Designing a minibinder against an SCP2 domain-containing protein

This site on an SCP2 domain-containing protein from Micromonosporaceae posed a mixed chemical problem. Leucine and aromatic side chains lay among arginines, so a binder had to cover greasy surface while leaving the nearby positive charges with water or a partner.

Target sequence: MDPTTEFFEGLNHRPPDPLLGKIRGTVRFELEQGREVETWLLVLSAGSVSATQTDRSADCTVRAARDVFNEIASGRANPFASLLRNRLTVEGKLTLYSYLNHLVPGPPGAHEPRHWARDRGRR

Starting binder, a helical design of 64 residues: MTAKERAESYFRQIYQIIAETGGKDLDSPRRINELAVKILRAAKPLSNKIKREFARIFDEIFAQ

This is the structural model for those sequences.
Amino acid sequence: MDPTTEFFEGLNHRPPDPLLGKIRGTVRFELEQGREVETWLLVLSAGSVSATQTDRSADCTVRAARDVFNEIASGRANPFASLLRNRLTVEGKLTLYSYLNHLVPGPPGAHEPRHWARDRGRR
Amino acid sequence: MTAKERAESYFRQIYQIIAETGGKDLDSPRRINELAVKILRAAKPLSNKIKREFARIFDEIFAQ
Repeated sequence: MDPTTEFFEGLNHRPPDPLLGKIRGTVRFELEQGREVETWLLVLSAGSVSATQTDRSADCTVRAARDVFNEIASGRANPFASLLRNRLTVEGKLTLYSYLNHLVPGPPGAHEPRHWARDRGRR
Repeated sequence: MTAKERAESYFRQIYQIIAETGGKDLDSPRRINELAVKILRAAKPLSNKIKREFARIFDEIFAQ
């Protein structure tokens, strides 16, 4: 199973995460591969997250090449950096997109802007 | 001012605002999202050179 499928299917087996808090909304992913588009709908509700291949509108829509999303889903590329480099597009509620950073794999300590800012923002 | 210097200045300013408004512990996912969204919004009207420097900063923060 490739990283994209593992990510979305794995979301359905995660226990509720209190760090997601009371975030509520939907994110549609349109993942392009050749002439085909693979669609996933991610639903965040009350600390829970789920994913289905339902084809409906969402509060936030992400369009990317499937290979680009494989890098994100495997933890090899950062979702925020990928957006800034124009490797994907995001329409709608950007705050919902931002929670992708907490859903993709990576060690907990690696997500610490305090380390970077400590060297440059010491006040 | 170079694109690198501008991006680092924007990042520092936004980090300080979040810290001053009660975001002292930037380990929490909520506060990290707050920082990231503010940076993404601030970077949107800026040049692609500056955006790429912000991307590099995010790579450094979230390196695997």

At the start, the binder's helix 1 lay against target Trp116 and Arg120. Helix 2 crossed target Phe80, Leu94 and Tyr99, and helix 3 covered target Leu84 and Arg85. All structures and all changes in binding described here were computed, and none was checked by experiment. Each step mutated the best design so far, called the parent.

Step 1. Asn33→Gln scored far below the parent. In helix 2, the binder's asparagine had rested against target Ser98 and Tyr99, but the variant could not be placed reliably on the target. Glutamine carries the same amide one carbon farther out, a reach that may have fitted poorly in this parent.

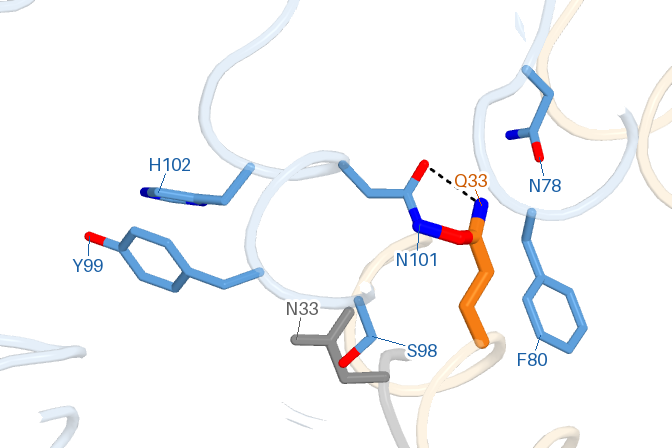
Asn33→Gln near target Ser98 and Tyr99, with the old side chain gray, the new one orange and target residues blue. In every panel, a dashed line is a polar contact in that particular model; the text goes by what most predictions agree on, which may be fewer bonds.

Step 2. Ala3→Pro left computed binding about unchanged, and the parent stayed. Neither residue made lasting contact with the target, although binder Arg12 lost its packing against target Gly121. Proline often disrupts helices but was probably tolerated this near the beginning of helix 1.

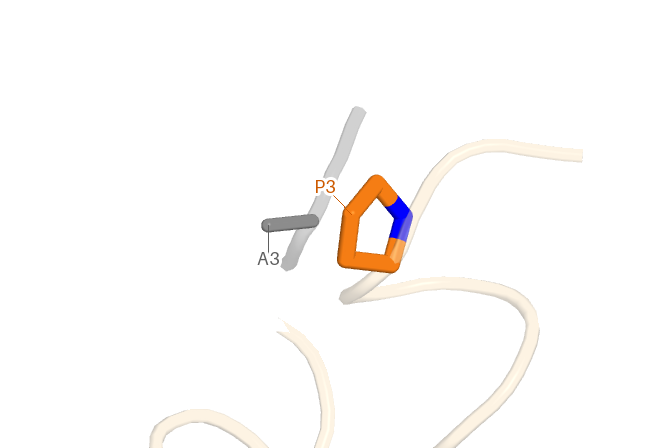
Ala3→Pro, with no target residue near enough to be drawn.

Step 3. Ala55→Glu was predicted to impair binding severely. The small helix 3 alanine had nestled against target Ala81, Leu84 and Arg85, and the variant gave no dependable complex. Despite the nearby arginine, the space was probably too tight and nonpolar for a long, charged side chain.

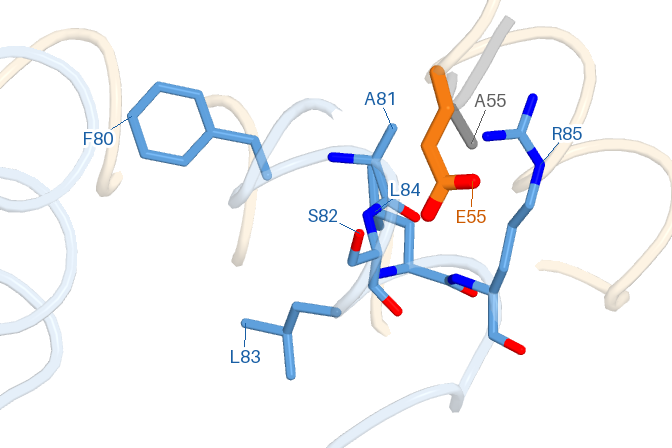
Ala55→Glu laid onto the parent's pose, beside target Ala81, Leu84 and Arg85.

Step 4. Phe11→Leu + Asn33→Met + Ala55→Phe greatly underperformed in silico. The original residues, one in each helix, had touched target Trp116, the Ser98 and Tyr99 pair, and the patch around Leu84, respectively. No trustworthy binding arrangement emerged. Crowding at binder position 55 would agree with step 3, but the mutations were not separated.

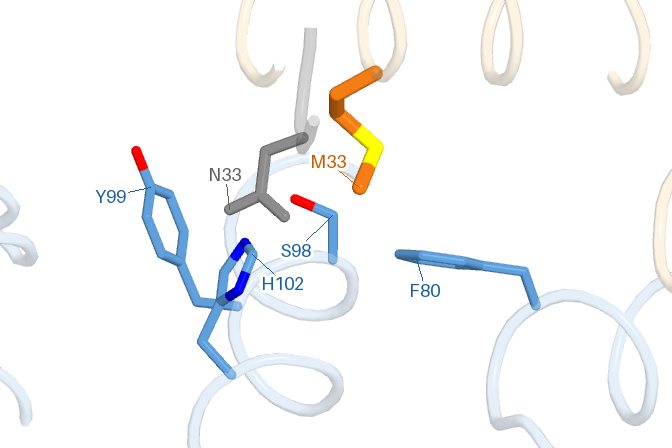
Asn33→Met laid onto the parent's pose, near target Phe80, Ser98, Tyr99 and His102.

Step 5. Val37→Tyr + Arg52→Trp + Phe54→Leu scored above the parent and replaced it. In helix 2, Tyr37 kept valine's contacts with target Leu94 and Thr95. In helix 3, Trp52 lay against target Arg85, which the old arginine had only grazed, and Leu54 still met target Leu84. Binder Asn33 also gained a hydrogen bond to the backbone of target Tyr99. Larger aromatic surfaces or less repulsion between arginines may have helped, though the credit belonged to the set.

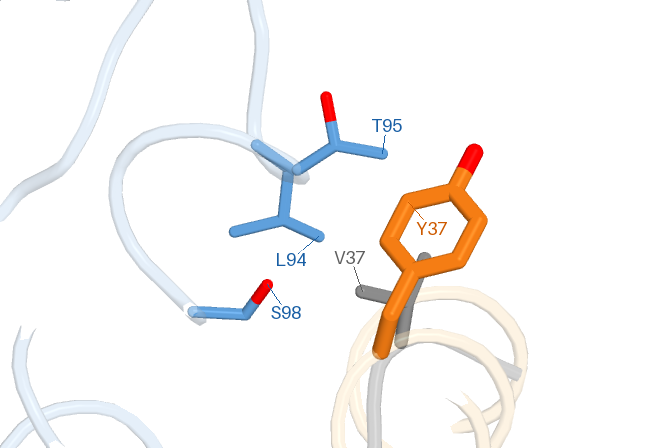
Val37→Tyr beside target Leu94, Thr95 and Ser98.

Step 6. Asn33→Gln, made on the new parent, was predicted to improve binding and was carried forward. Glutamine stayed against target Ser98 and Tyr99 but lacked asparagine's hydrogen bonds to them, so the contacts did not explain the gain. The contrast with step 1 showed that this mutation's effect depended on the rest of the binder.

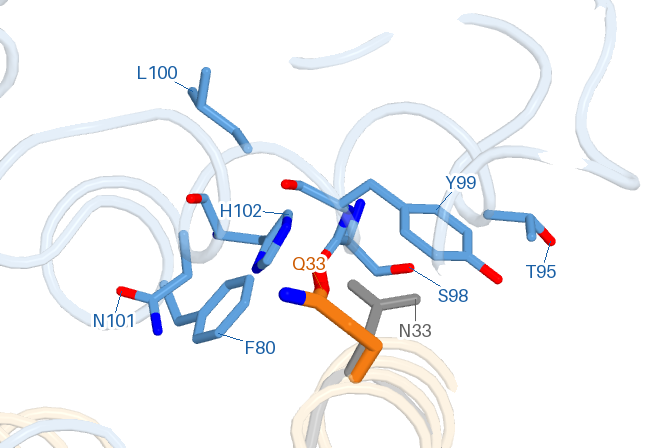
Asn33→Gln among target Phe80, Ser98, Tyr99 and His102.

Step 7. With Gln33→Tyr + Glu60→Asp + Ile61→Tyr, computed binding went down sharply. Binder Tyr33 left target Ser98 and Tyr99 for Asn78, Phe80 and Asn101. In helix 3, the shorter Asp60 lost glutamate's hydrogen bond to target Trp116 and salt bridge to Arg120, while binder Tyr61 added contacts with target His111 and Glu112. The new contacts apparently did not compensate for those given up, although no single mutation could be blamed.

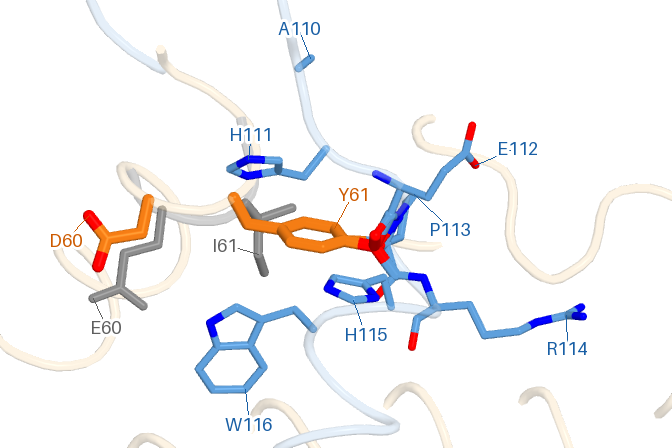
Ile61→Tyr + Glu60→Asp near target His111, Glu112, Pro113 and Trp116.

Step 8. Pro29→Lys scored far below the parent. The proline, early in helix 2, had leaned on target Leu19, and the variant's position on the target was uncertain. Losing a rigid, nonpolar contact may have been costly in this particular parent.

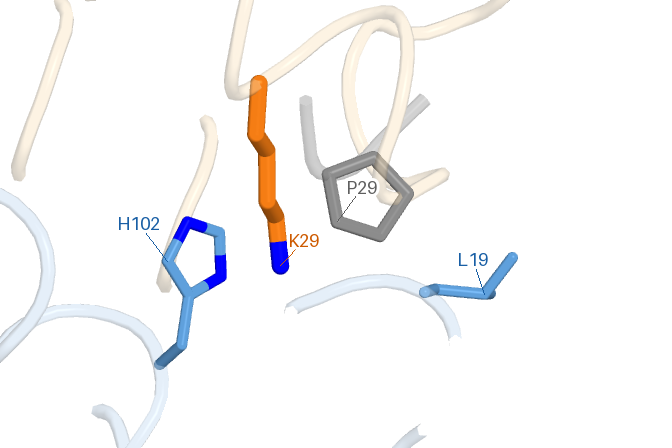
Pro29→Lys near target Leu19 and His102.

Step 9. Pro29→Lys + Tyr37→Val underperformed in silico by a wide margin. Binder Lys29 found no lasting partner, and Val37 retained target Thr95 but lost Leu94. The binder shifted, bringing its Ile18 against target Pro113 and Ala117 while breaking the salt bridge from its Glu8 to target Arg120. Since lysine alone had already fared badly, valine's share of the loss was unclear.

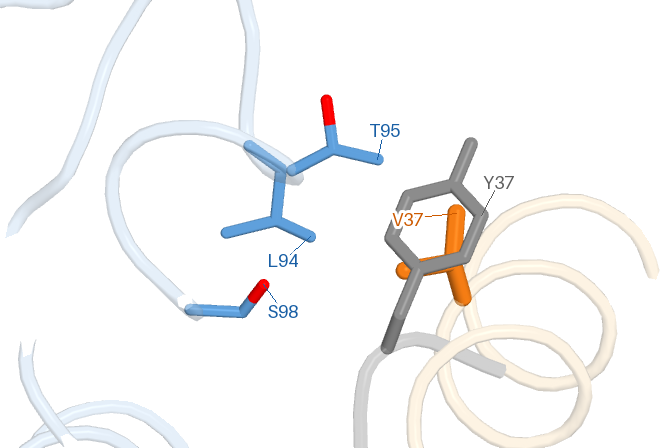
Tyr37→Val beside target Leu94, Thr95 and Ser98.

Step 10. Tyr37→Val + Leu54→Phe was predicted to impair binding greatly. Binder Tyr37 had covered target Leu94 and Thr95, whereas Leu54 had only brushed target Leu84. The variant yielded no reliable complex, even though both mutations restored starting residues. As in steps 1 and 9, binder Val37 accompanied Gln33, hinting that glutamine needed a larger neighbour one helical turn away.

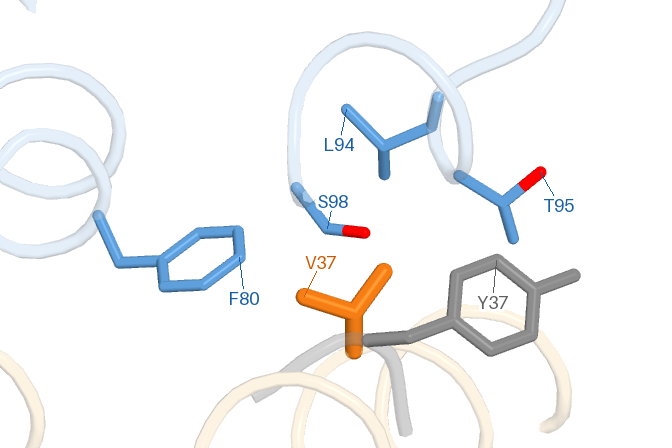
Tyr37→Val with target Phe80, Leu94, Thr95 and Ser98.

Step 11. Asp27→Glu + Gln33→Asn scored about level with the parent, which was retained. In helix 2, Glu27 lost aspartate's salt bridge to target Arg114, while Asn33 formed a hydrogen bond to target Ser98 and added contact with His102. The binder also shifted and shed some helix 1 contacts. Gains and losses may have cancelled, or these contacts may have mattered little.

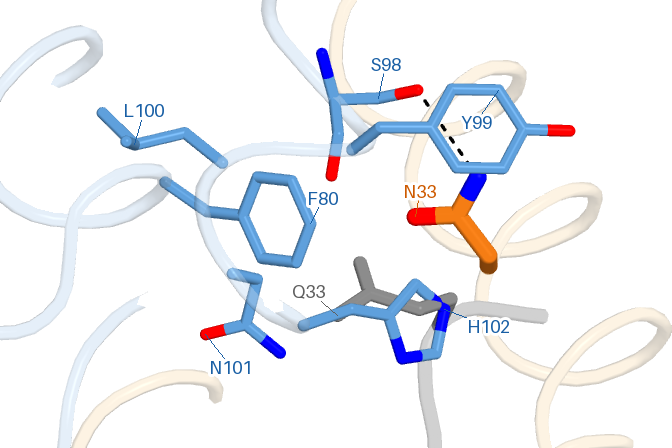
Gln33→Asn near target Ser98, Tyr99 and His102.

Step 12. Pro29→Lys + Leu54→Phe strongly outperformed the parent in silico and became the new parent. Binder Lys29 only skimmed target Leu19, and Phe54 scarcely reached target Leu84, so their own contacts did not explain the result. Elsewhere, binder Tyr15 left target Arg114 for Trp116 and Arg120, and binder Ile18 met target Pro113. Binder Glu8 and Phe11 lost their respective links to target Arg120 and Trp116. Only Phe54 distinguished this variant from step 8, so it was decisive alongside Lys29, perhaps by altering how the binder's helices packed together.

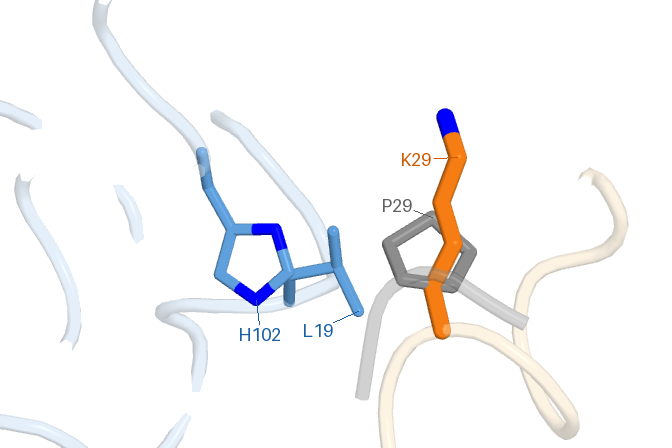
Pro29→Lys beside target Leu19 and His102.

Step 13. Trp52→Arg made little difference to computed binding and was not kept. The binder lost tryptophan's contact with target Arg85, along with some helix 1 packing on target Ala117 and Arg120. The large ring therefore seemed dispensable in this parent, whatever its part in step 5.

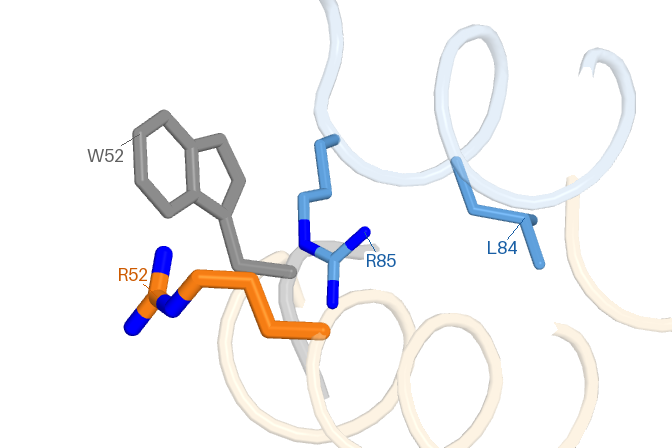
Trp52→Arg near target Leu84 and Arg85.

Step 14. Tyr37→Leu performed much like the parent in silico, and tyrosine stayed. Leucine preserved the packing against target Leu94 and Thr95 but gave up contact with Ser98 and the hydrogen bond to Thr95. Binder Arg41 bonded to that threonine instead. A sizeable nonpolar side chain appeared sufficient, at least with a neighbour supplying the polar contact.

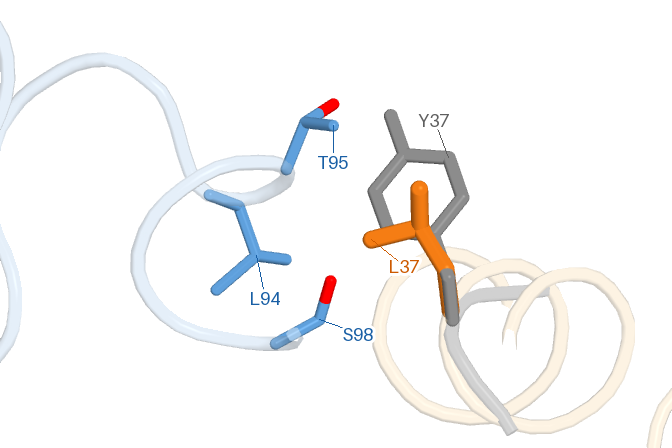
Tyr37→Leu beside target Leu94, Thr95 and Ser98.

Step 15. Tyr15→Phe + Ala19→Tyr + Asp59→Ile sent computed binding far down. In helix 1, Tyr15 had lain against target Trp116, Ala117 and Arg120, and Ala19 against target Ala117 and Arg118. In helix 3, Asp59 had formed a salt bridge with target Arg85. The variant had no convincing placement, leaving the missing hydroxyl, the added bulk and the lost charge all as possible causes.

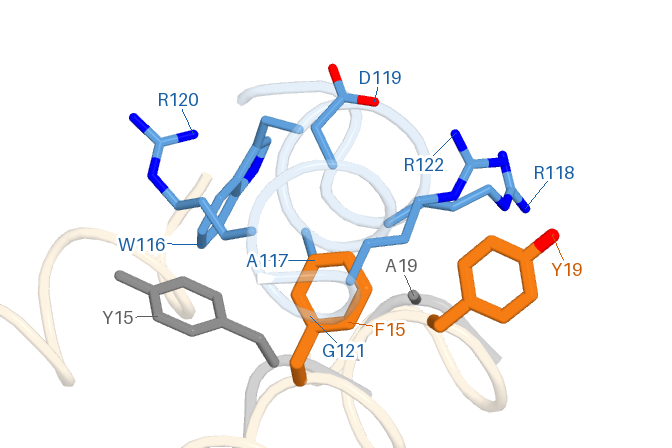
Tyr15→Phe + Ala19→Tyr laid onto the parent's pose, near target Trp116, Ala117, Arg118 and Arg120.

Step 16. Ala19→Val + Leu40→Ala + Asp59→Ser scored far below the parent. From helix 2, Leu40 had reached into the hydrophobic cluster of target Phe80, Leu83, Leu84 and Leu94, which alanine probably could not fill. However, no reliable complex was obtained, and this variant also enlarged binder Ala19 and removed Asp59, as step 15 had. Any of these changes could have contributed.

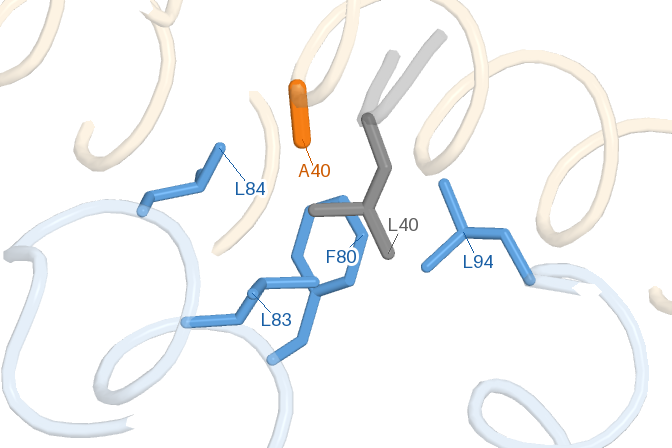
Leu40→Ala among target Phe80, Leu83, Leu84 and Leu94.

Step 17. Gln33→Ile was predicted to leave binding about the same and was not adopted. Isoleucine kept the packing against target Ser98 and Tyr99 and reached Leu19, but lost the hydrogen bonds to Ser98. Binder Arg30 also let go of target Pro18 and Leu19. Nonpolar contact apparently could stand in for the amide's bonds here.

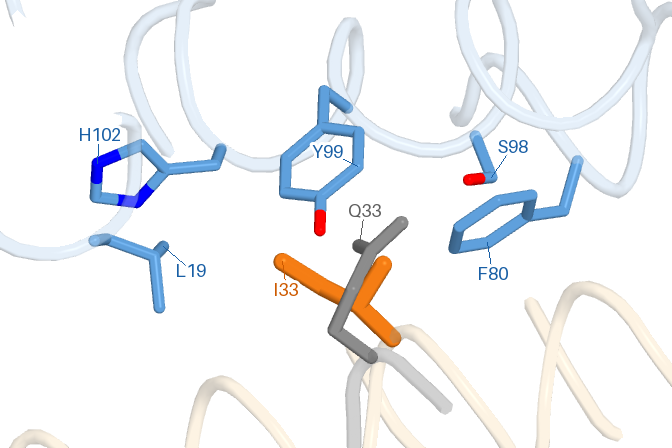
Gln33→Ile near target Leu19, Ser98 and Tyr99.

Step 18. Ile18→Leu scored on a par with the parent, which remained in place. The helix 1 isoleucine had rested on target Pro113 and Ala117, whereas leucine made only glancing contact with target Trp116. The exact fit at this position seemed to contribute little.

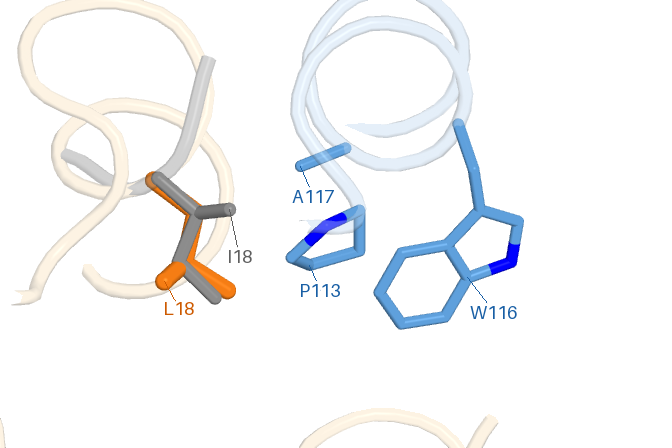
Ile18→Leu near target Pro113, Trp116 and Ala117.

The best design overall came from step 12 and differed from the start by Pro29→Lys + Asn33→Gln + Val37→Tyr + Arg52→Trp, with Phe54 restored. It scored far above the start, and its interface was predicted with confidence.

Final binder sequence: MTAKERAESYFRQIYQIIAETGGKDLDSKRRIQELAYKILRAAKPLSNKIKWEFARIFDEIFAQ

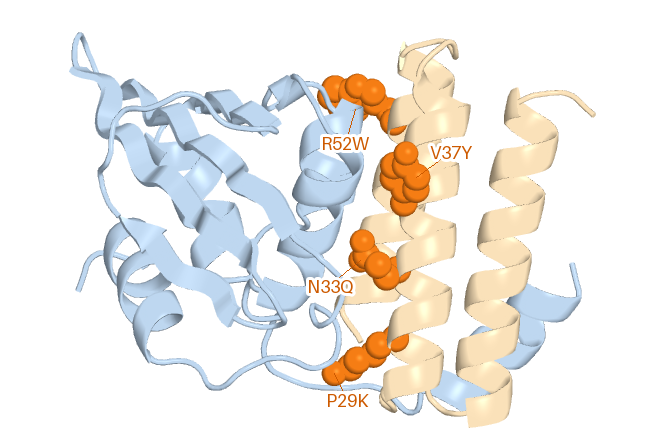
The whole final complex, with the target pale blue, the binder pale orange and side chains that differ from the start as orange spheres.

For this target, the predictions favored a hydrophobic centre with polar partners around it. Binder Ala36, Leu40, Phe58 and Phe62 covered the surface around target Phe80 and Leu84, while binder Asp59 and Glu60 paired with target Arg85 and Arg120. Binder Tyr15 and Ala19 lay along the target helix bearing Trp116. Support for these positions came from modelled contacts and, for some, combined mutations, so their individual contributions remained uncertain.

Within the binder, the predictions also favored a small residue at 55, tyrosine or leucine at 37, and phenylalanine at 54 when lysine occupied 29. Position 33 did best against target Ser98 and Tyr99, where glutamine and isoleucine served about equally in the final background. Positions 3, 18 and 52 tolerated the substitutions tried. The changes to avoid were bulk or charge at 55, Val37 together with Gln33, and Lys29 together with Leu54, as well as combinations that enlarged Ala19, trimmed Leu40 or broke the salt bridges from Asp59 and Glu60.